# Substitutions in a minibinder against a Bacillus DUF2513 protein

The target was a DUF2513 domain-containing protein from Bacillus.

Target sequence: MELKIDCVRDILISIEKNLGYGETLPLNDLKNMPLLKNYDLDDVRYSLDRLKEENYIDSTPDLLDEVIISSLTFNGHQFLDSIRNDGIWKETKSRLAKIGGAASISTISTVASSIVKAHLGLS

Starting minibinder: SEEIRREIGKLQAWLAWINEQTVKDKQMLKDAKRELKEAEGSGDEERAEELRNKIGRFKYMLGYFAALAPRVEAAIAELQRQL

The two are predicted to dock like this:
Amino acid sequence: MELKIDCVRDILISIEKNLGYGETLPLNDLKNMPLLKNYDLDDVRYSLDRLKEENYIDSTPDLLDEVIISSLTFNGHQFLDSIRNDGIWKETKSRLAKIGGAASISTISTVASSIVKAHLGLS
Amino acid sequence: SEEIRREIGKLQAWLAWINEQTVKDKQMLKDAKRELKEAEGSGDEERAEELRNKIGRFKYMLGYFAALAPRVEAAIAELQRQL
Repeated sequence: MELKIDCVRDILISIEKNLGYGETLPLNDLKNMPLLKNYDLDDVRYSLDRLKEENYIDSTPDLLDEVIISSLTFNGHQFLDSIRNDGIWKETKSRLAKIGGAASISTISTVASSIVKAHLGLS
Repeated sequence: SEEIRREIGKLQAWLAWINEQTVKDKQMLKDAKRELKEAEGSGDEERAEELRNKIGRFKYMLGYFAALAPRVEAAIAELQRQL
């Protein structure tokens, strides 16, 4: 299944906005949020699995066939910070398209970080 | 048996987390209900709607943890029988 990179960004934005410290967030609540309601559930689940593998979010083990998000990690916050800006995000997607193939979370992170560093280092 | 003991330890840590989170959610639910009364009394309808959504989530999560804890306990007991 191919990763939908806008879904990844929309997930992170939604978690940051709606998951308070010490709270937990079930997948059904996340899926029904304004930014995510039009994605297929499979795309949202797939993206969450990839984010969990990268340690950008914490979630419960998959007992009871329920995904519960417990935190956006430090690394997850840093990743979101690199892709939150619409200009950076558009440039990130443009570079990923030129590389070809399906993007991974780590590739998105590397490309977005490079763009941010270039903008800061030009001065 | 080394592998079994390691797995039991992971499940025990998870059960402890579930129990701690249950206590937190009960307190957050109590606090959210109090804050909702305050928001309704002051006419802050945006805040009141946010709190109603949070209250629904805390109630759901309490039910989830109540169902999950005995399943984790059963998994621990099953592994202990294999030692």

Every structure and binding outcome here came from prediction, and nothing was measured.

## 1. Position 68

The first variant changed L to Q at binder position 68, where leucine lay against the target's L63 and L64. It ranked lower than the start and could not be placed reliably. A polar amide probably suited those leucines poorly.

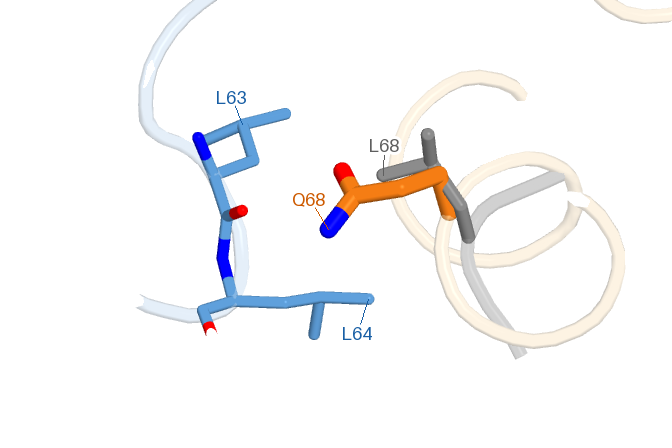
L to Q at 68 near target L63 and L64, overlaid on the earlier pose, with the old side chain gray, the new orange and target residues blue. Here and below, any dashes link polar atoms that lie close in one sampled model; a bond that most other predictions lack is treated as absent in the text.

## 2. Positions 67 and 71

Next came A to P at position 67 and R to M at 71. A67 had grazed target L64, and R71 had rested on it. The predicted loss was large and the pose uncertain. Proline may have disrupted the second helix, though neither substitution was tested alone.

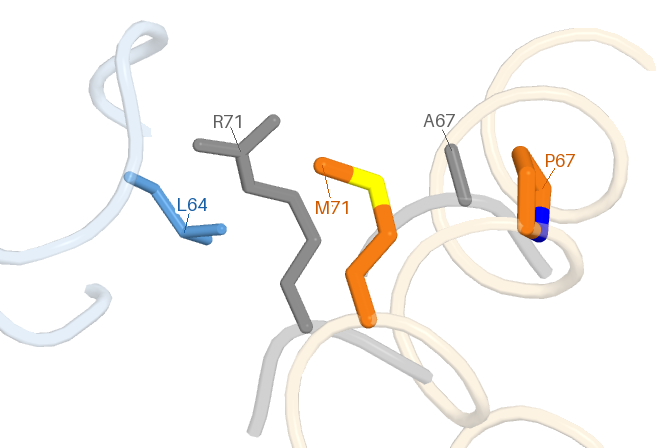
A to P at 67 and R to M at 71, beside target L64.

## 3. Positions 14, 28, 54 and 67

This variant combined W to I at position 14, M to E at 28, K to R at 54 and A to L at 67. W14 had covered target T60 and P61, M28 and K54 had met E23, and A67 had brushed L64. It underperformed badly in silico, without a dependable pose. Lost aromatic surface or repulsion between glutamates could have contributed.

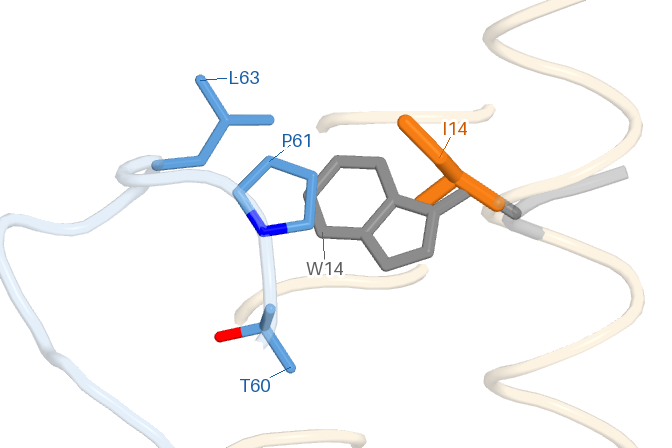
W to I at 14 near target T60, P61 and L63, overlaid on the earlier pose.

## 4. Positions 58, 60, 67 and 71

The substitutions were F to M at position 58, Y to Q at 60, A to K at 67 and R to M at 71. F58 had touched target E23, Y60 had met P26 and hydrogen-bonded to E66, and the other two had bordered L64. The variant ranked far lower. Its placement was unclear, but removing two aromatic rings plausibly hurt.

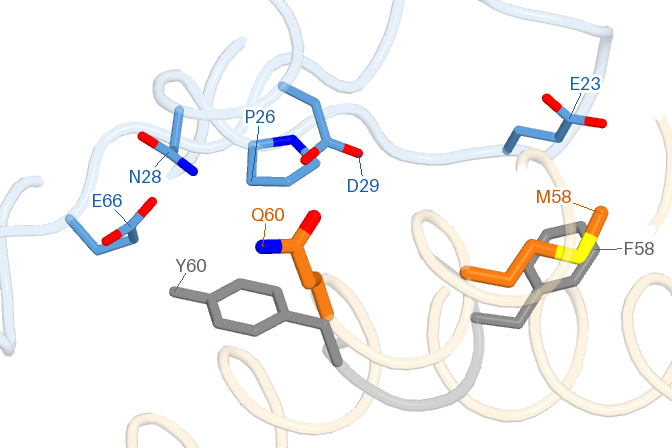
F to M at 58 and Y to Q at 60 near target E23, P26 and E66, overlaid on the earlier pose.

## 5. Positions 57 and 60

R to L at position 57 accompanied Y to F at 60. R57 had formed salt bridges with target E23 and D29, hydrogen-bonded to the N18 backbone and touched L25 and P26. Y60 had bonded to E66. A large predicted loss followed, with no trustworthy pose. Neither replacement could supply those polar bonds, a likely cause.

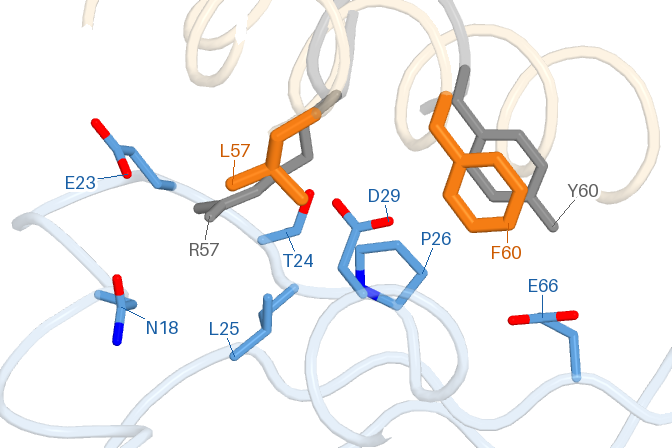
R to L at 57 and Y to F at 60 near target N18, E23, D29 and E66, overlaid on the earlier pose.

## 6. Positions 14 and 64

W to M at position 14 was paired with Y to M at 64. The binder's W14 had lain on target T60 and P61, and its Y64 on target L64, E66 and I68. The pair ranked much lower and left the pose unresolved. Flexible methionines perhaps could not replace broad, rigid rings.

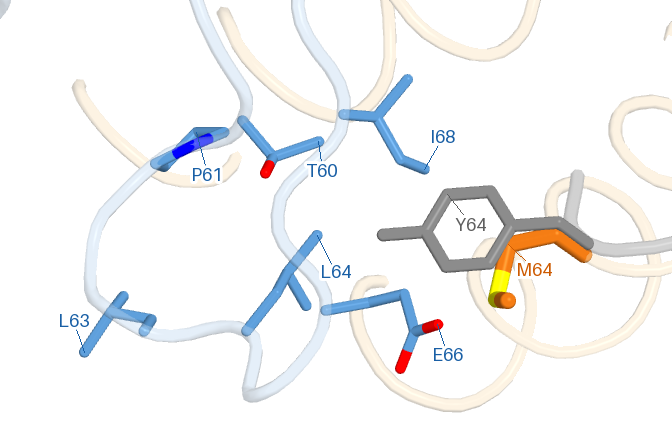
Y to M at 64 among target L64, E66 and I68.

## 7. Positions 21, 24, 54 and 64

This variant carried Q to N at position 21, K to R at 24, K to R at 54 and Y to W at 64. Q21 had hydrogen-bonded to the target's G22 backbone and touched T24, K24 had skimmed G22, K54 had paired with E23, and Y64 had met L64, E66 and I68. It underperformed heavily in silico. Tryptophan may have been too bulky, but without a reliable pose the cause stayed open.

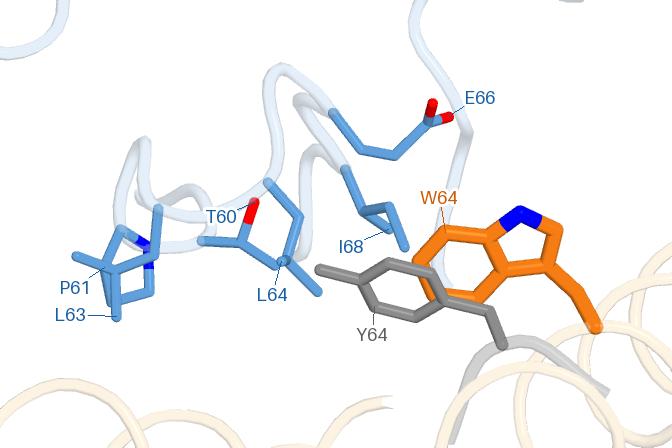
Y to W at 64 among target L64, E66 and I68.

## 8. Positions 57 and 58

R to N at position 57 and F to L at 58 altered neighbors that both contacted target E23, with R57 also reaching D29. The result was a large predicted loss and an uncertain placement. Short, neutral asparagine could not form salt bridges, though the missing ring may also have mattered.

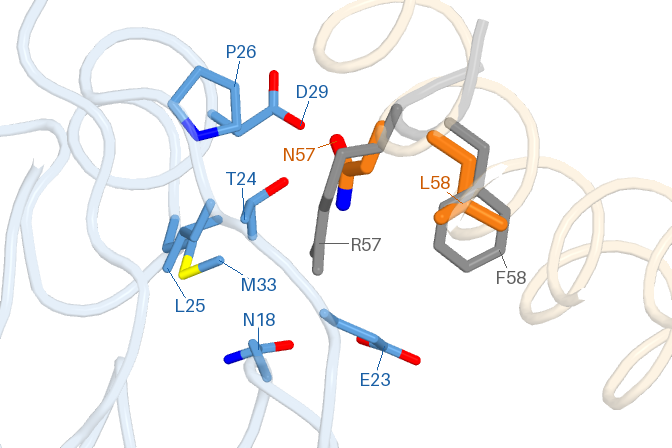
R to N at 57 and F to L at 58 near target E23 and D29, overlaid on the earlier pose.

## 9. Position 54

K to L at position 54 replaced a lysine salt-bridged to target E23. The variant ranked far below the start, still the best design so far. No dependable pose emerged, suggesting that the starting interface needed this charge or lysine's long reach.

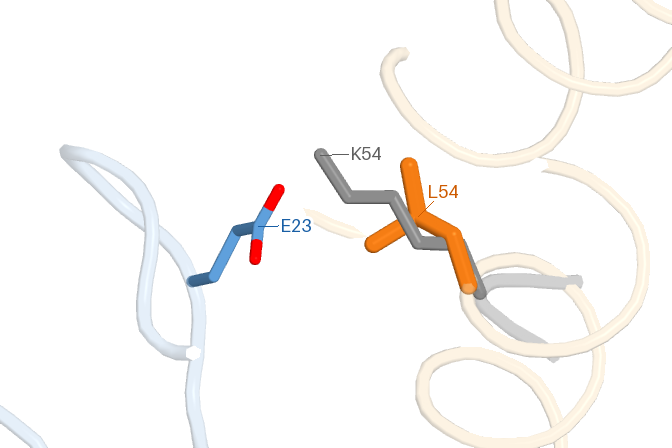
K to L at 54 near target E23, overlaid on the earlier pose.

## 10. Position 54

The same lysine, partner to target E23, was changed alone: K to R at position 54. This brought a predicted gain and became the best design so far. R54 kept the salt bridge, while binder R57 lost its own to E23. Arginine's broader charged group may have engaged the glutamate better.

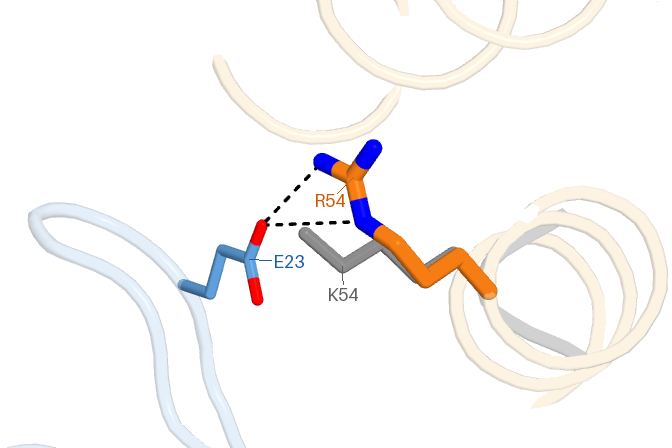
K to R at 54 beside target E23.

## 11. Positions 60 and 71

With R54 retained, the next variant added Y to R at position 60 and R to N at 71. Y60 had contacted target P26 and E66, and R71 had leaned on L64. It strongly outperformed the best design so far in silico, and both substitutions were kept.

The pose shifted. R60 formed a salt bridge with target D29, while N71 only brushed L64. On the binder's first helix, L11 reached target L63 and W14 added L64 and E66, although M28 and R57 lost contacts. The new charge pair and the repacking may both have helped.

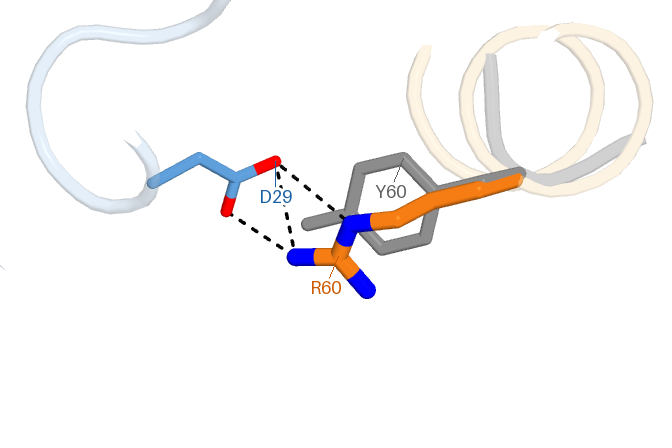
Y to R at 60 beside target D29, with the old binder overlaid on the new pose.

## 12. Positions 14, 35, 60 and 71

This variant introduced W to F at position 14, E to L at 35, R to Y at 60 and N to R at 71. W14 had touched target T60, L63, L64 and E66, and E35 had no consistent partner. R60 had paired with D29, and N71 had grazed L64. The variant ranked higher and became the best design so far.

F14 traded target L64 for I68, and L35 made no lasting contact. The restored residues found new roles: Y60 hydrogen-bonded to target D29, and R71 bonded to the L64 backbone and formed a salt bridge with E66. Binder K10 and L11 gained contacts with the target's leucine pair. The smaller ring may have allowed a closer fit, but no substitution could be credited alone.

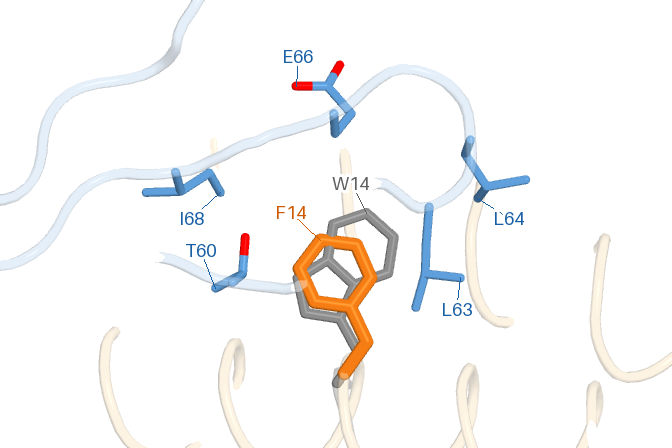
W to F at 14 among target T60, L63, L64, E66 and I68.

## 13. Position 65

F to Y at position 65 added a hydroxyl to a ring lightly touching target T24 and I68. The ranking was essentially unchanged, and F65 stayed. Y65 hydrogen-bonded to T24, but binder Q21 lost contact with that threonine, possibly offsetting any benefit.

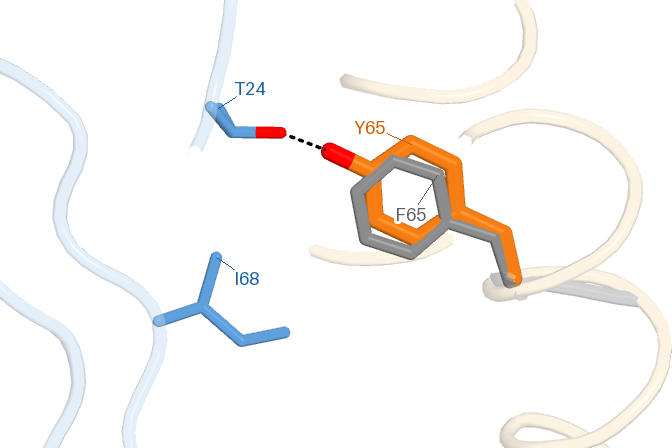
F to Y at 65 near target T24 and I68.

## 14. Position 54

R to M at position 54 replaced an arginine bonded to target E23 and the Y21 backbone. The variant performed about equally in silico and was not adopted. M54 merely skimmed E23, while binder F58 picked up target G22. Given leucine's earlier loss, either methionine fitted better or the remodelled interface depended less on this position.

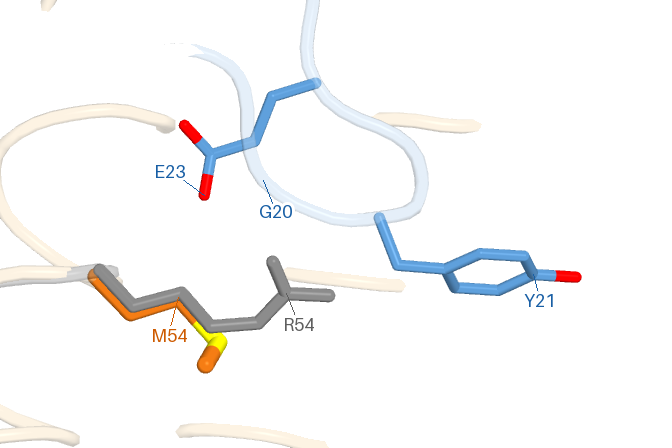
R to M at 54 near target Y21 and E23.

## 15. Positions 11, 58, 71 and 72

The substitutions were L to Q at position 11, F to Y at 58, R to M at 71 and V to I at 72. L11, R71 and V72 had all engaged target L64, with L11 also on L63 and R71 on E66. F58 had met E23. The predicted loss was large. Y58 still touched E23, but the other three made no stable contacts, so a weakened hold around the target's leucines was the likely cause.

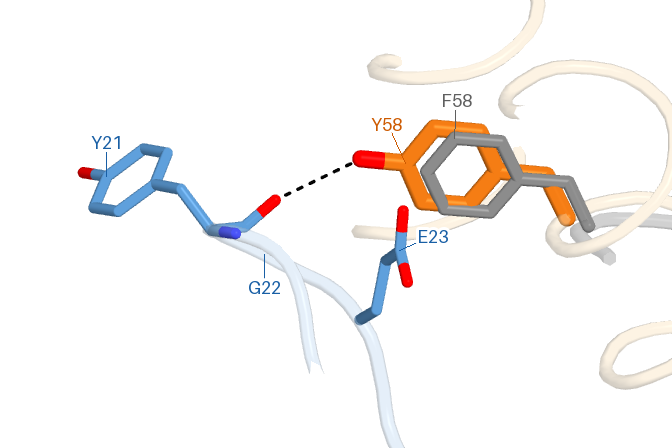
F to Y at 58 near target Y21, G22 and E23.

## 16. Position 21

Q to N at position 21 shortened a side chain resting on target T24. There was no clear predicted change, and Q21 remained. N21 kept only faint contact while binder M28 reached target Y21, suggesting that glutamine contributed little in this pose.

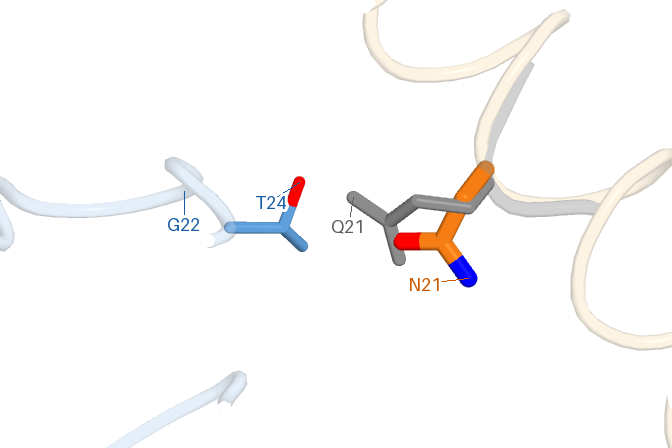
Q to N at 21 near target G22 and T24.

## 17. Positions 14 and 58

F to Y at position 14 came with F to Y at 58. F14 had sat among target T60, L63, E66 and I68, and F58 against E23. The variant underperformed in silico. Y58 kept its contact, but Y14 lost E66 and I68, and binder K10, L11 and R54 each lost an interaction. A hydroxyl may have fitted poorly at 14, although position 58 could have shared the blame.

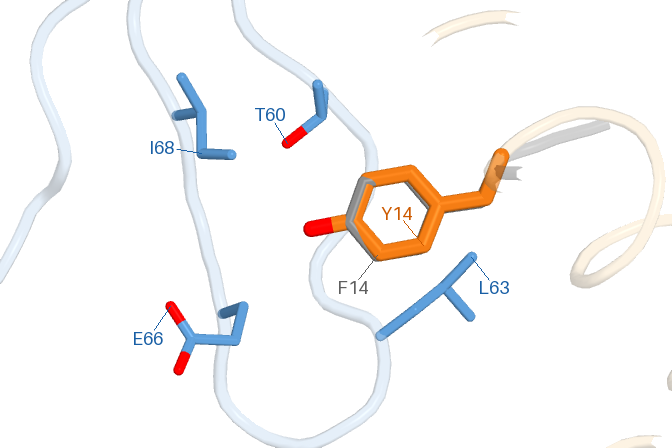
F to Y at 14 among target T60, L63, E66 and I68.

## The resulting design

Variant 12 was the overall best, ranking far above the start with a confidently predicted interface. Its net substitutions were W to F at position 14, E to L at 35 and K to R at 54.

Final sequence: SEEIRREIGKLQAFLAWINEQTVKDKQMLKDAKRLLKEAEGSGDEERAEELRNRIGRFKYMLGYFAALAPRVEAAIAELQRQL

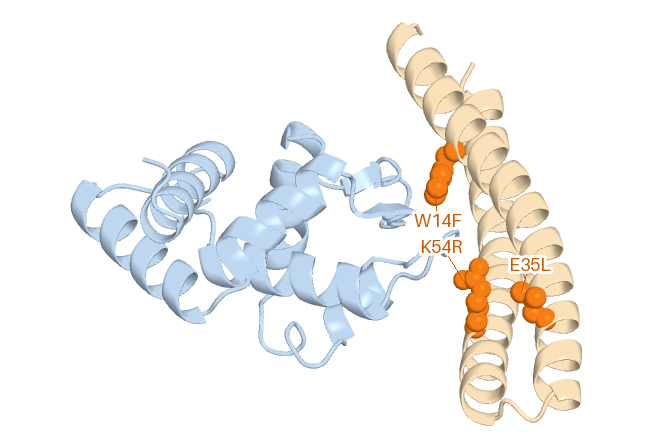
The final complex, with the target pale blue, the binder pale orange and side chains differing from the start as orange spheres.

## What the predictions favored

The predictions favored nonpolar cover for the target's L63, L64 and I68, supplied by binder L11, F14, W17 and V72, with M61 and Y64 over target P26. Around this core, the target's acidic residues suited long basic or hydrogen-bonding side chains: R54 and R57 for E23, Y60 or R60 for D29, and Y64 and R71 for E66. Binder positions 21 and 65 tolerated conservative substitutions, and 54 accepted methionine in the final design.

Glutamine facing the target's leucines was disfavored, as was leucine at 54 in the starting design. So were variants that removed R57, replaced Y64, dropped the ring at 14, changed F58 or put proline at 67, although those warnings all came from combined substitutions.